# Side-chain replacements in a nanobody designed against MalR

The target is the putative regulatory protein MalR from Bacteroidota.

Target sequence: MNPRKENSTNHINELYWKDRCGIAFTLATIGGRWKINILSYLLNEGKLRYSELRKRLVGISERMLIAKLKELEHDKLINRIVYQQVPPKVEYELTELGRSLEEILNLMDRWGEDNLPESML

Starting nanobody (numbered sequentially along the chain): EVQLLESGGGLVQPGGSLRLSCAASGRSSSLNIMGWFRQAPGKGREFVATINGARGTTYYGDSVKGRFTISRDNSKNTAYLQMNSLRAEDTAVYYCAANRLFSSNYSSEESYRYWGQGTQVTVSS

The predicted pose of the binder on its target:
């Protein structure tokens, strides 16, 4: 294990998840504070630049956004597209696997909207 | 709490035109899909048209393709349906529908969480 890279490689270990249920795998893959939001923006808006994602994800640090994008790319949920220009342009889009999460994301939104506390109404 | 308010319905002669509007209010930012369904007396709701606000992509039911145009002004959270070359069979109550997330099953009522009260369109001599 490389201690200098521990946070950048905090991705799913297949051996850890092989004996757990599908929900646990899904949580490890798309769970946490930021990944679901990244996937939702890409689902709704299509291909987005890094700067556009950063602006939409209020409060995320650059280090955190880079880490989450690397995790999503490693899990084959997004493509990273690098354009050869100055300055370099980088965009992200969902893969076909990433787009297959559409129903899950819609159901999560529906449940959340159905269960909003009165203070948010 | 998202509220949708339709306007622009009325009585028009065959071959005429009407423009419907649907203004979204409340927690209406990030409604990524807005569209229209219609219901004629004694029939189920029929998909008319929908638009993805972020991408601008439009989708139409076969019966209205070429005659109706959907558009959206994201700054006003308002969708518009321009209805041209109207026919008697276009007579219906037109309902605005919306959802926060895009759905590839956009022609199904189940893909839309928010609905307006409807506006009557009558095409008659």
């Amino acid at each position: 294990m490389n201690p200098r890279k521990e946070n950048s490689t905090n991705h799913i270990n297949e051996l850890y998840w092989k004996d757990r249920c599908g929900i646990a795998f899904t949580l490890a893959t798309i769970g946490g504070r930021w990944k679901i939001n990244i996937l939702s923006y890409l689902l709704n808006e299509g291909k987005l630049r890094y700067s556009e994602l950063r602006k939409r994800l209020v409060g995320i640090s650059e280090r955190m956004l880079i880490a989450k994008l690397k995790e999503l790319e490693h899990d084959k949920l997004i493509n990273r597209i690098v354009y050869q220009q100055v300055p370099p342009k980088v965009e992200y889009e969902l893969t076909e696997l990433g787009r297959s999460l559409e129903e899950i994301l819609n159901l999560m939104d529906r449940w959340g909207e159905d269960n909003l506390p009165e203070s948010m109404l | 709490e998202v509220q949708l308010l339709e306007s622009g319905g009325g009585l028009v002669q065959p071959g005429g035109s009407l423009r419907l509007s649907c203004a979204a209010s409340g927690r209406s930012s990030s409604l990524n899909i807005m569209g229209w369904f219609r219901q004629a007396p004694g029939k189920g709701r029929e998909f008319v048209a929908t638009i993805n606000g972020a991408r601008g992509t439009t989708y139409y039911g076969d019966s209205v393709k070429g005659r109706f145009t959907i558009s959206r002004d994201n700054s006003k959270n308002t969708a518009y349906l321009q209805m041209n070359s109207l026919r008697a069979e276009d007579t219906a109550v037109y309902y605005c529908a919306a959802n926060r997330l895009f759905s590839s099953n956009y022609s199904s009522e189940e893909s839309y969480r928010y609905w307006g009260q409807g506006t009557q369109v009558t095409v008659s001599s």

All structures and binding effects described here are computed, not measured.

## CDR3 and the target's helical surface

Relative to the starting design, the first incumbent, Arg100Lys + Leu101Ile + Asn105Arg + Arg113Asn makes the nanobody a far poorer predicted binder. Originally, binder Arg100 and Arg113 form salt bridges with target Glu113 and Asp114, respectively, while binder Leu101 rests on target Leu105 and Asn106. The candidate has no reliable pose, so the cause is uncertain, although a neutral asparagine cannot preserve a salt bridge.

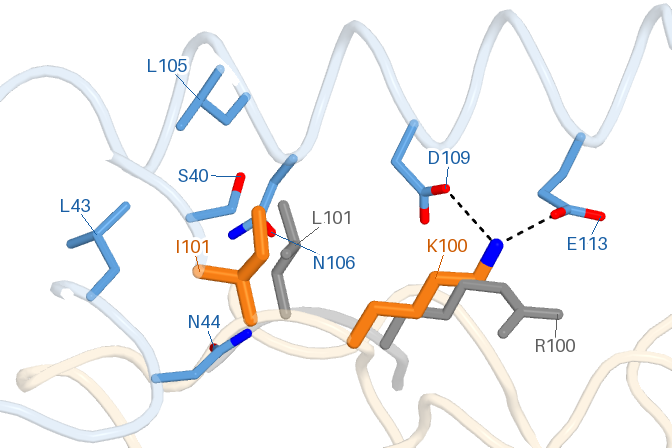
Leu101Ile and Arg100Lys near target Leu105, Asn106, Asp109 and Glu113, with old side chains gray, new ones orange and target residues blue. Each close-up shows one of several predicted models, with close polar atoms joined by dashes; the description keeps to bonds found in a majority of the models.

If Asn99Gln + Ser103His + Ser104His + Arg113His goes ahead, the incumbent is expected to remain much the better binder. Its Asn99 and Ser104 hydrogen-bond to target Asn106 and Glu102, respectively. Larger side chains may disturb these bonds, and histidine is a weak substitute for arginine's charge, but the candidate cannot be placed with confidence.

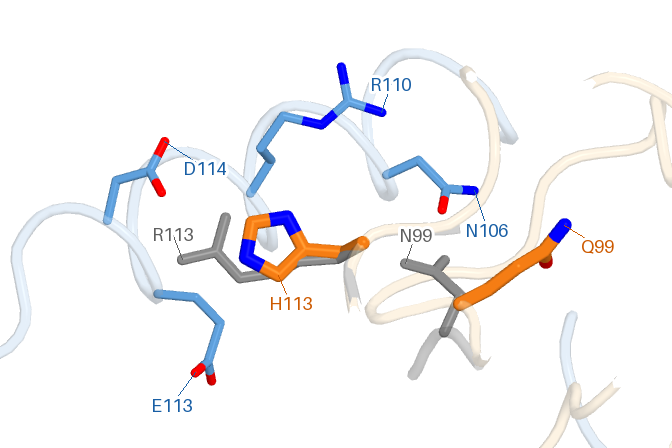
Arg113His and Asn99Gln, overlaid on the earlier pose, near target Asn106, Arg110, Glu113 and Asp114.

With Ala54Ile + Leu101Thr + Phe102Tyr + Arg113Phe, predicted binding gets much worse, and no dependable pose emerges. The replacements affect CDR2 packing on target Glu45 and the CDR3 residue whose backbone bonds to target Asn44. Losing both the leucine's nonpolar reach and the arginine's charge is a plausible cause.

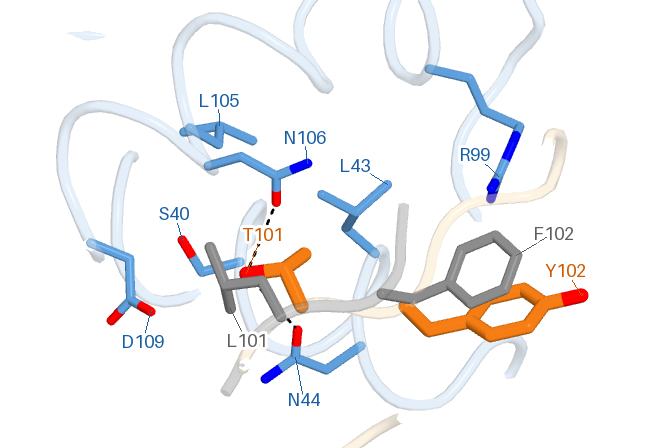
Leu101Thr and Phe102Tyr near target Leu43, Asn44, Leu105 and Asn106.

## CDR2 and the flanks of CDR3

Arg55Gly + Ser103Leu is classified as affinity-enhancing in the prediction and becomes the incumbent. Binder position 55 gives up its packing on target Glu45. Where the serine only grazed target Glu102, binder Leu103 packs against both Glu102 and Asn106, and binder Leu101 now reaches target Leu43. The added packing probably outweighs the loss, though neither replacement is tested alone.

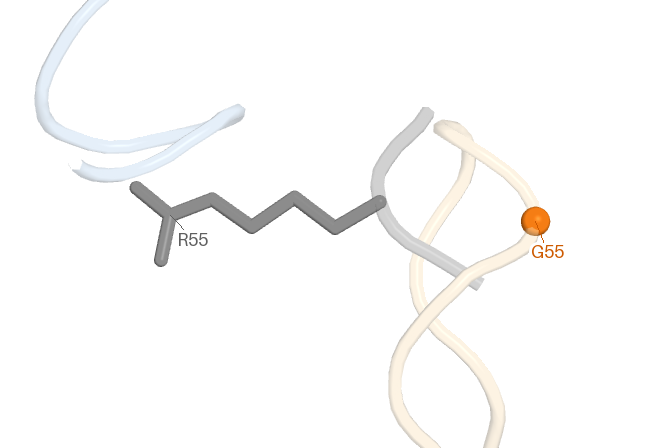
Arg55Gly, with the old binder overlaid on the new pose and no target residue close enough to draw.

Compared with this incumbent, Arg100His + Leu103Tyr yields a far poorer predicted binder. Binder Tyr103 keeps the leucine's partners, but His100 offers target Glu113 a hydrogen bond in place of a salt bridge. Despite new contacts elsewhere, binder Leu101 leaves target Leu43 and binder Arg113 stops packing on target Arg110. Losing positive charge beside an acidic patch may be the main cost.

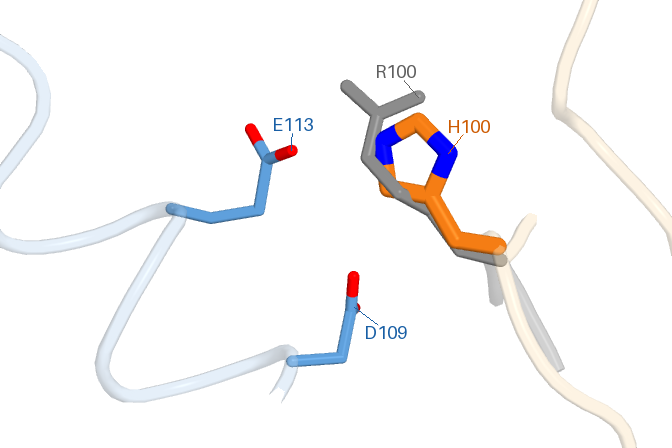
Arg100His near target Asp109 and Glu113.

If Asn105Tyr + Ser107Gly goes ahead, the incumbent is predicted to be outperformed, so both replacements are carried forward. The binder's asparagine scarcely met target Glu102, whereas the longer tyrosine packs on target Glu103 and hydrogen-bonds to it. Binder position 107 makes no steady contact either way, although glycine could change how the loop bends.

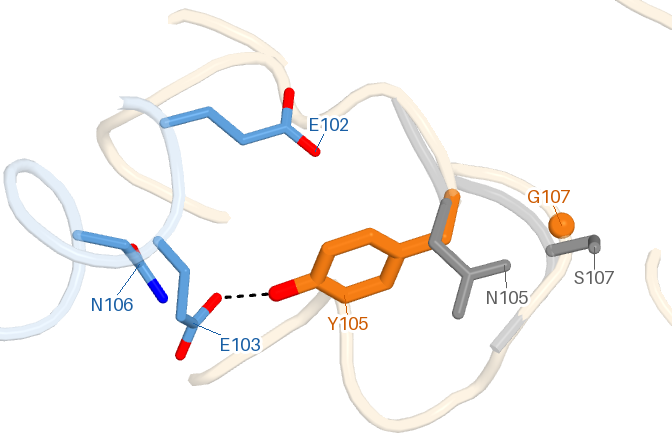
Asn105Tyr and Ser107Gly near target Glu102, Glu103 and Asn106.

Turning to Ile33Ala + Ser111Ala, modelled binding gets much worse. Neither original residue holds a steady target contact, and binder Ala111 even gains a backbone hydrogen bond to target Arg110. Other contacts are both gained and lost, including the loss of binder Leu101 on target Leu43, and they do not readily explain the drop. Shrinking Ile33 in CDR1 may remove internal support for the loops.

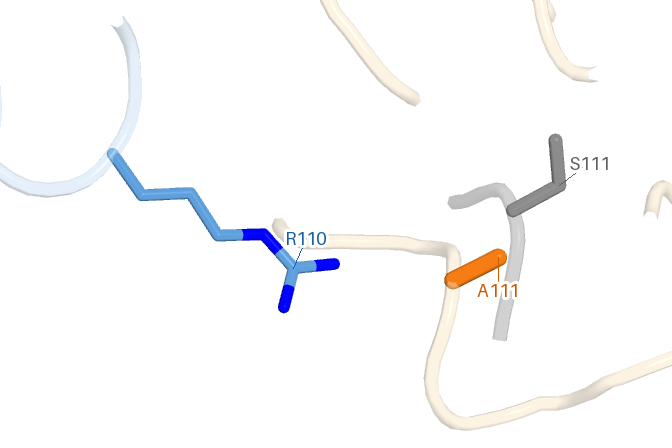
Ser111Ala near target Arg110.

For Phe102Trp + Tyr105Asn, the predicted classification is affinity-reducing. Binder Trp102 packs on target Leu43 and makes backbone bonds to target Asn44 and Asn106. However, the hold on target Glu103 disappears with the tyrosine, binder Leu103 loses its packing, and binder Leu101 leaves target Leu43. This rearrangement may cost more than the new contacts return.

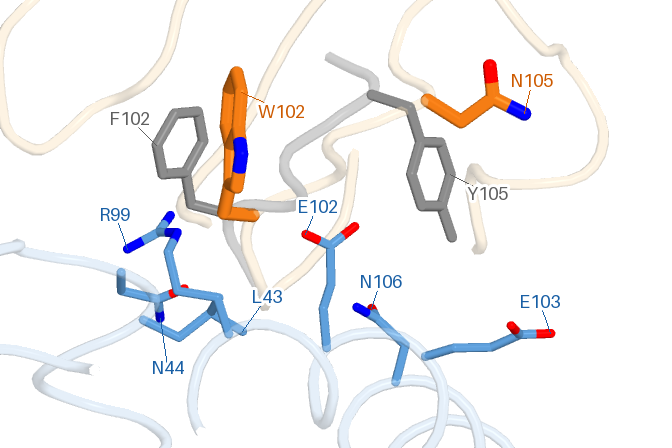
Phe102Trp and Tyr105Asn near target Leu43, Asn44, Glu102, Glu103 and Asn106.

## Around target Asn44, Glu102 and Glu113

Relative to the incumbent, Asn32Leu + Phe102Asn makes a far poorer predicted binder, with no trustworthy pose. Both original residues pack on target Asn44. The candidate trades a polar group for a hydrophobic one in CDR1 and an aromatic ring for a small amide in CDR3, and either could unsettle that contact.

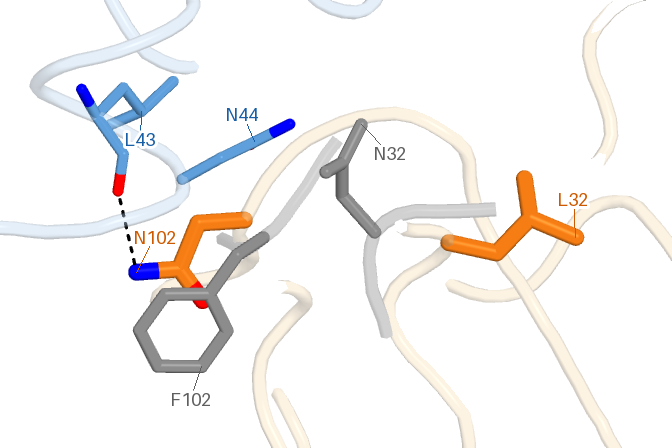
Phe102Asn and Asn32Leu near target Leu43 and Asn44.

If Phe102Tyr + Ser104Phe + Tyr105Phe + Tyr114Phe goes ahead, the incumbent is expected to stay well in front. Phenylalanine lacks the hydroxyls with which binder Ser104 and Tyr105 can bond to target Glu102 and Glu103. This suggests a poor match to the acidic surface, though the candidate's placement is too uncertain to confirm it.

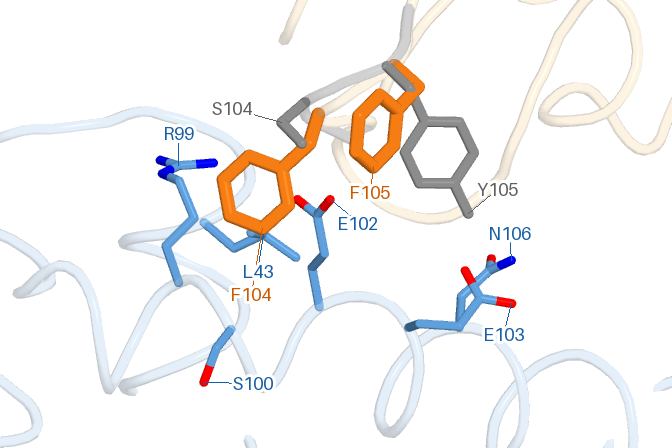
Tyr105Phe and Ser104Phe, overlaid on the earlier pose, near target Glu102, Glu103 and Asn106.

With Leu103Gly + Ser104Leu + Tyr112Leu + Tyr114Asn, predicted binding falls sharply and the pose is unresolved. The two binder tyrosines only brush target Arg110 and Glu113. The likelier damage is at target Glu102, which is deprived of both the packing leucine and the serine hydroxyl.

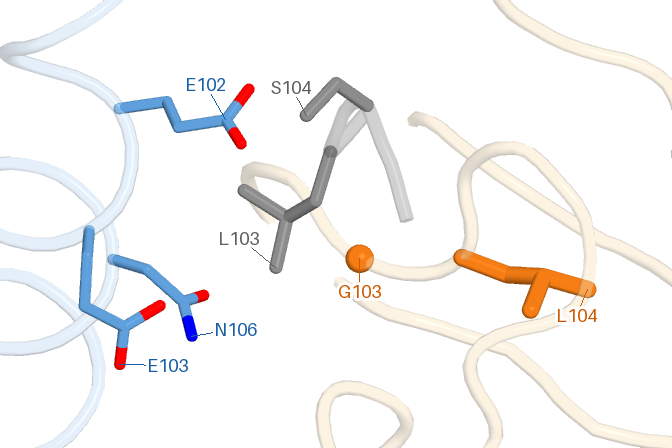
Leu103Gly and Ser104Leu, overlaid on the earlier pose, near target Glu102, Glu103 and Asn106.

Leu103Trp + Tyr112Lys is classified as strongly affinity-reducing in the prediction, again without a credible pose. Tryptophan may be too bulky for the leucine's place against target Glu102 and Asn106, while the lysine could bring a like charge near target Arg110.

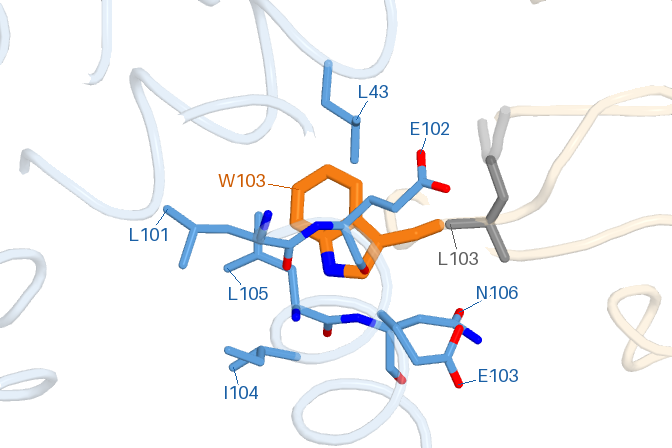
Leu103Trp, overlaid on the earlier pose, near target Glu102, Glu103, Leu105 and Asn106.

Against the incumbent, Asn32Ser + Tyr114Leu gives a far poorer predicted binder that cannot be positioned reliably. Binder Asn32 packs on target Asn44, and binder Tyr114 only skims target Glu113. Such modest contacts do not explain so large an effect, and these residues may also shape the loops.

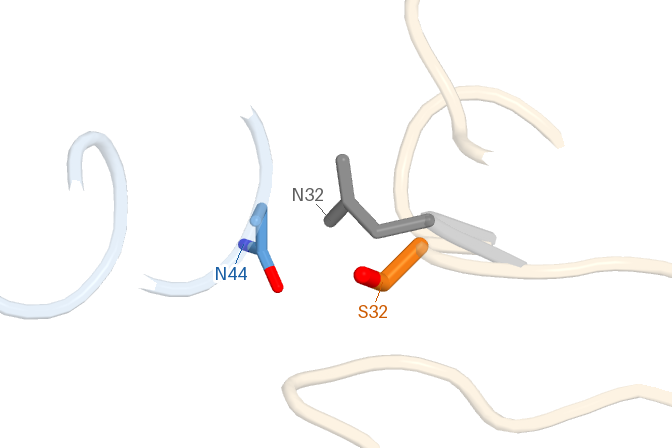
Asn32Ser, overlaid on the earlier pose, near target Asn44.

## CDR2 and CDR3 near target Leu43 to Glu45

If Ala54Gly + Leu101Gly goes ahead, the incumbent is predicted to remain by far the better binder. Its Ala54 has no steady target contact, but its Leu101 spans target Leu43, Leu105 and Asn106. Removing that hydrophobic side chain is the likely cause, although no firm pose is obtained.

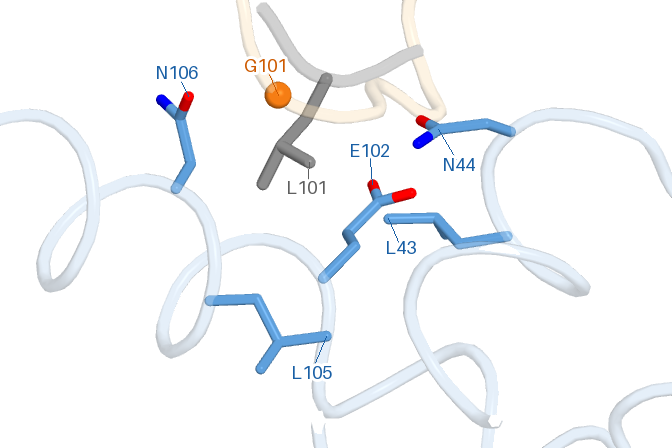
Leu101Gly, overlaid on the earlier pose, near target Leu43, Leu105 and Asn106.

As for Ser30Gly + Gly53Leu + Gly55Ala + Tyr105Ser, predicted binding stays about where it was, and the incumbent is kept. Binder positions 30 and 53 remain without steady contacts, and Ala55 grazes target Glu45. The tyrosine's grip on target Glu103 is lost, as is binder Phe102's packing on target Asn44. CDR2 may compensate, since its Asn52 now bonds to the target Asn44 backbone and its Ala54 packs on target Glu45.

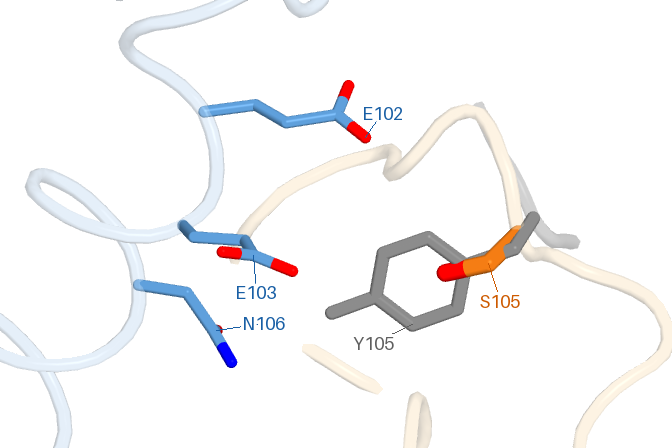
Tyr105Ser near target Glu102, Glu103 and Asn106.

The predicted classification for Asn99Ser + Phe102Tyr is strongly affinity-reducing, with no settled pose. Serine may be too short to keep the hydrogen bond to target Asn106, and the added hydroxyl at binder position 102 may fit poorly near target Asn44. The two effects cannot be separated.

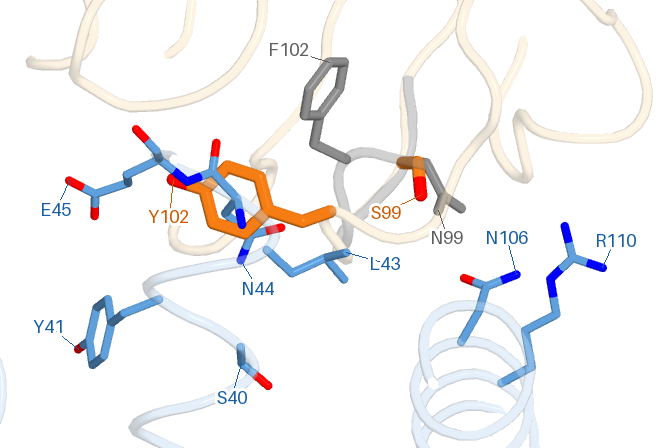
Phe102Tyr and Asn99Ser, overlaid on the earlier pose, near target Leu43, Asn44 and Asn106.

Relative to the incumbent, Gly55Val + Phe102Trp + Ser111Ala + Tyr114Trp makes a better predicted binder and is adopted. Binder Val55 packs on target Glu45, and binder Trp114 packs on target Glu113, which the tyrosine hardly reached. Binder Trp102 keeps the phenylalanine's contacts with target Asn44, while Ala111 grazes target Arg110. Binder Asn52 and Arg100 gain hydrogen bonds to target Asn44, and binder Ala54 packs on target Glu45, although Asn32's packing on target Asn44 and Arg100's on target Glu113 are lost. Trp102 and Ala111 each appeared in a poorer candidate, so their effects probably depend on the accompanying replacements.

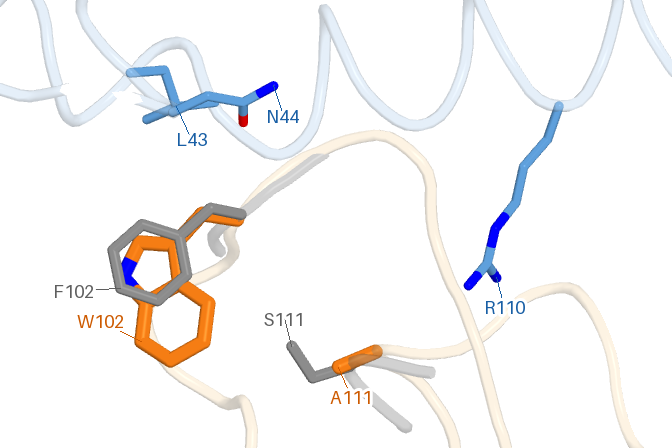
Phe102Trp and Ser111Ala near target Leu43, Asn44 and Arg110.

## The interface as a whole

This last candidate is the best overall. It is predicted to bind far better than the start, with moderate confidence in its interface, and carries Arg55Val + Phe102Trp + Ser103Leu + Asn105Tyr + Ser107Gly + Ser111Ala + Tyr114Trp.

Final sequence: EVQLLESGGGLVQPGGSLRLSCAASGRSSSLNIMGWFRQAPGKGREFVATINGAVGTTYYGDSVKGRFTISRDNSKNTAYLQMNSLRAEDTAVYYCAANRLWLSYYGSEEAYRWWGQGTQVTVSS

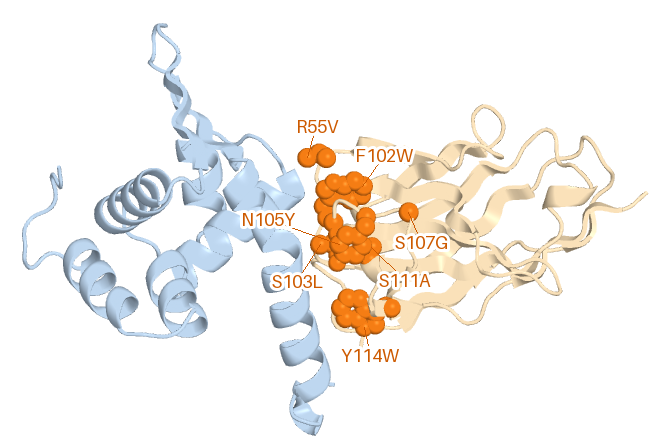
The final complex, with the target pale blue, the binder pale orange and side chains that differ from the start shown as orange spheres.

The predictions favor a binder that meets the target's acidic helix with arginines: binder Arg100 against target Asp109 and Glu113, binder Arg27 against target Glu113, and binder Arg113 against target Asp114. They favor leucine at binder position 101, covering target Leu43 and Leu105, and at 103, against target Glu102 and Asn106. Binder Asn99 and Ser104 supply compact hydrogen-bonding groups for target Asn106 and Glu102. Tyrosine at binder position 105 suits target Glu103, but appears dispensable when CDR2 gains contacts. Phenylalanine or tryptophan at binder position 102, valine at 55 and tryptophan at 114 provide packing on target Asn44, Glu45 and Glu113, respectively.

The predictions disfavor removing the binder's charges at 100 and 113, replacing Leu101 or Asn99, enlarging Ser104, and placing glycine or an aromatic ring at 103. They also disfavor tyrosine or asparagine at 102, nonaromatic residues at 114, and the changes tried at Asn32 and Ile33. Because every candidate combines several replacements, these preferences remain inferences about individual positions.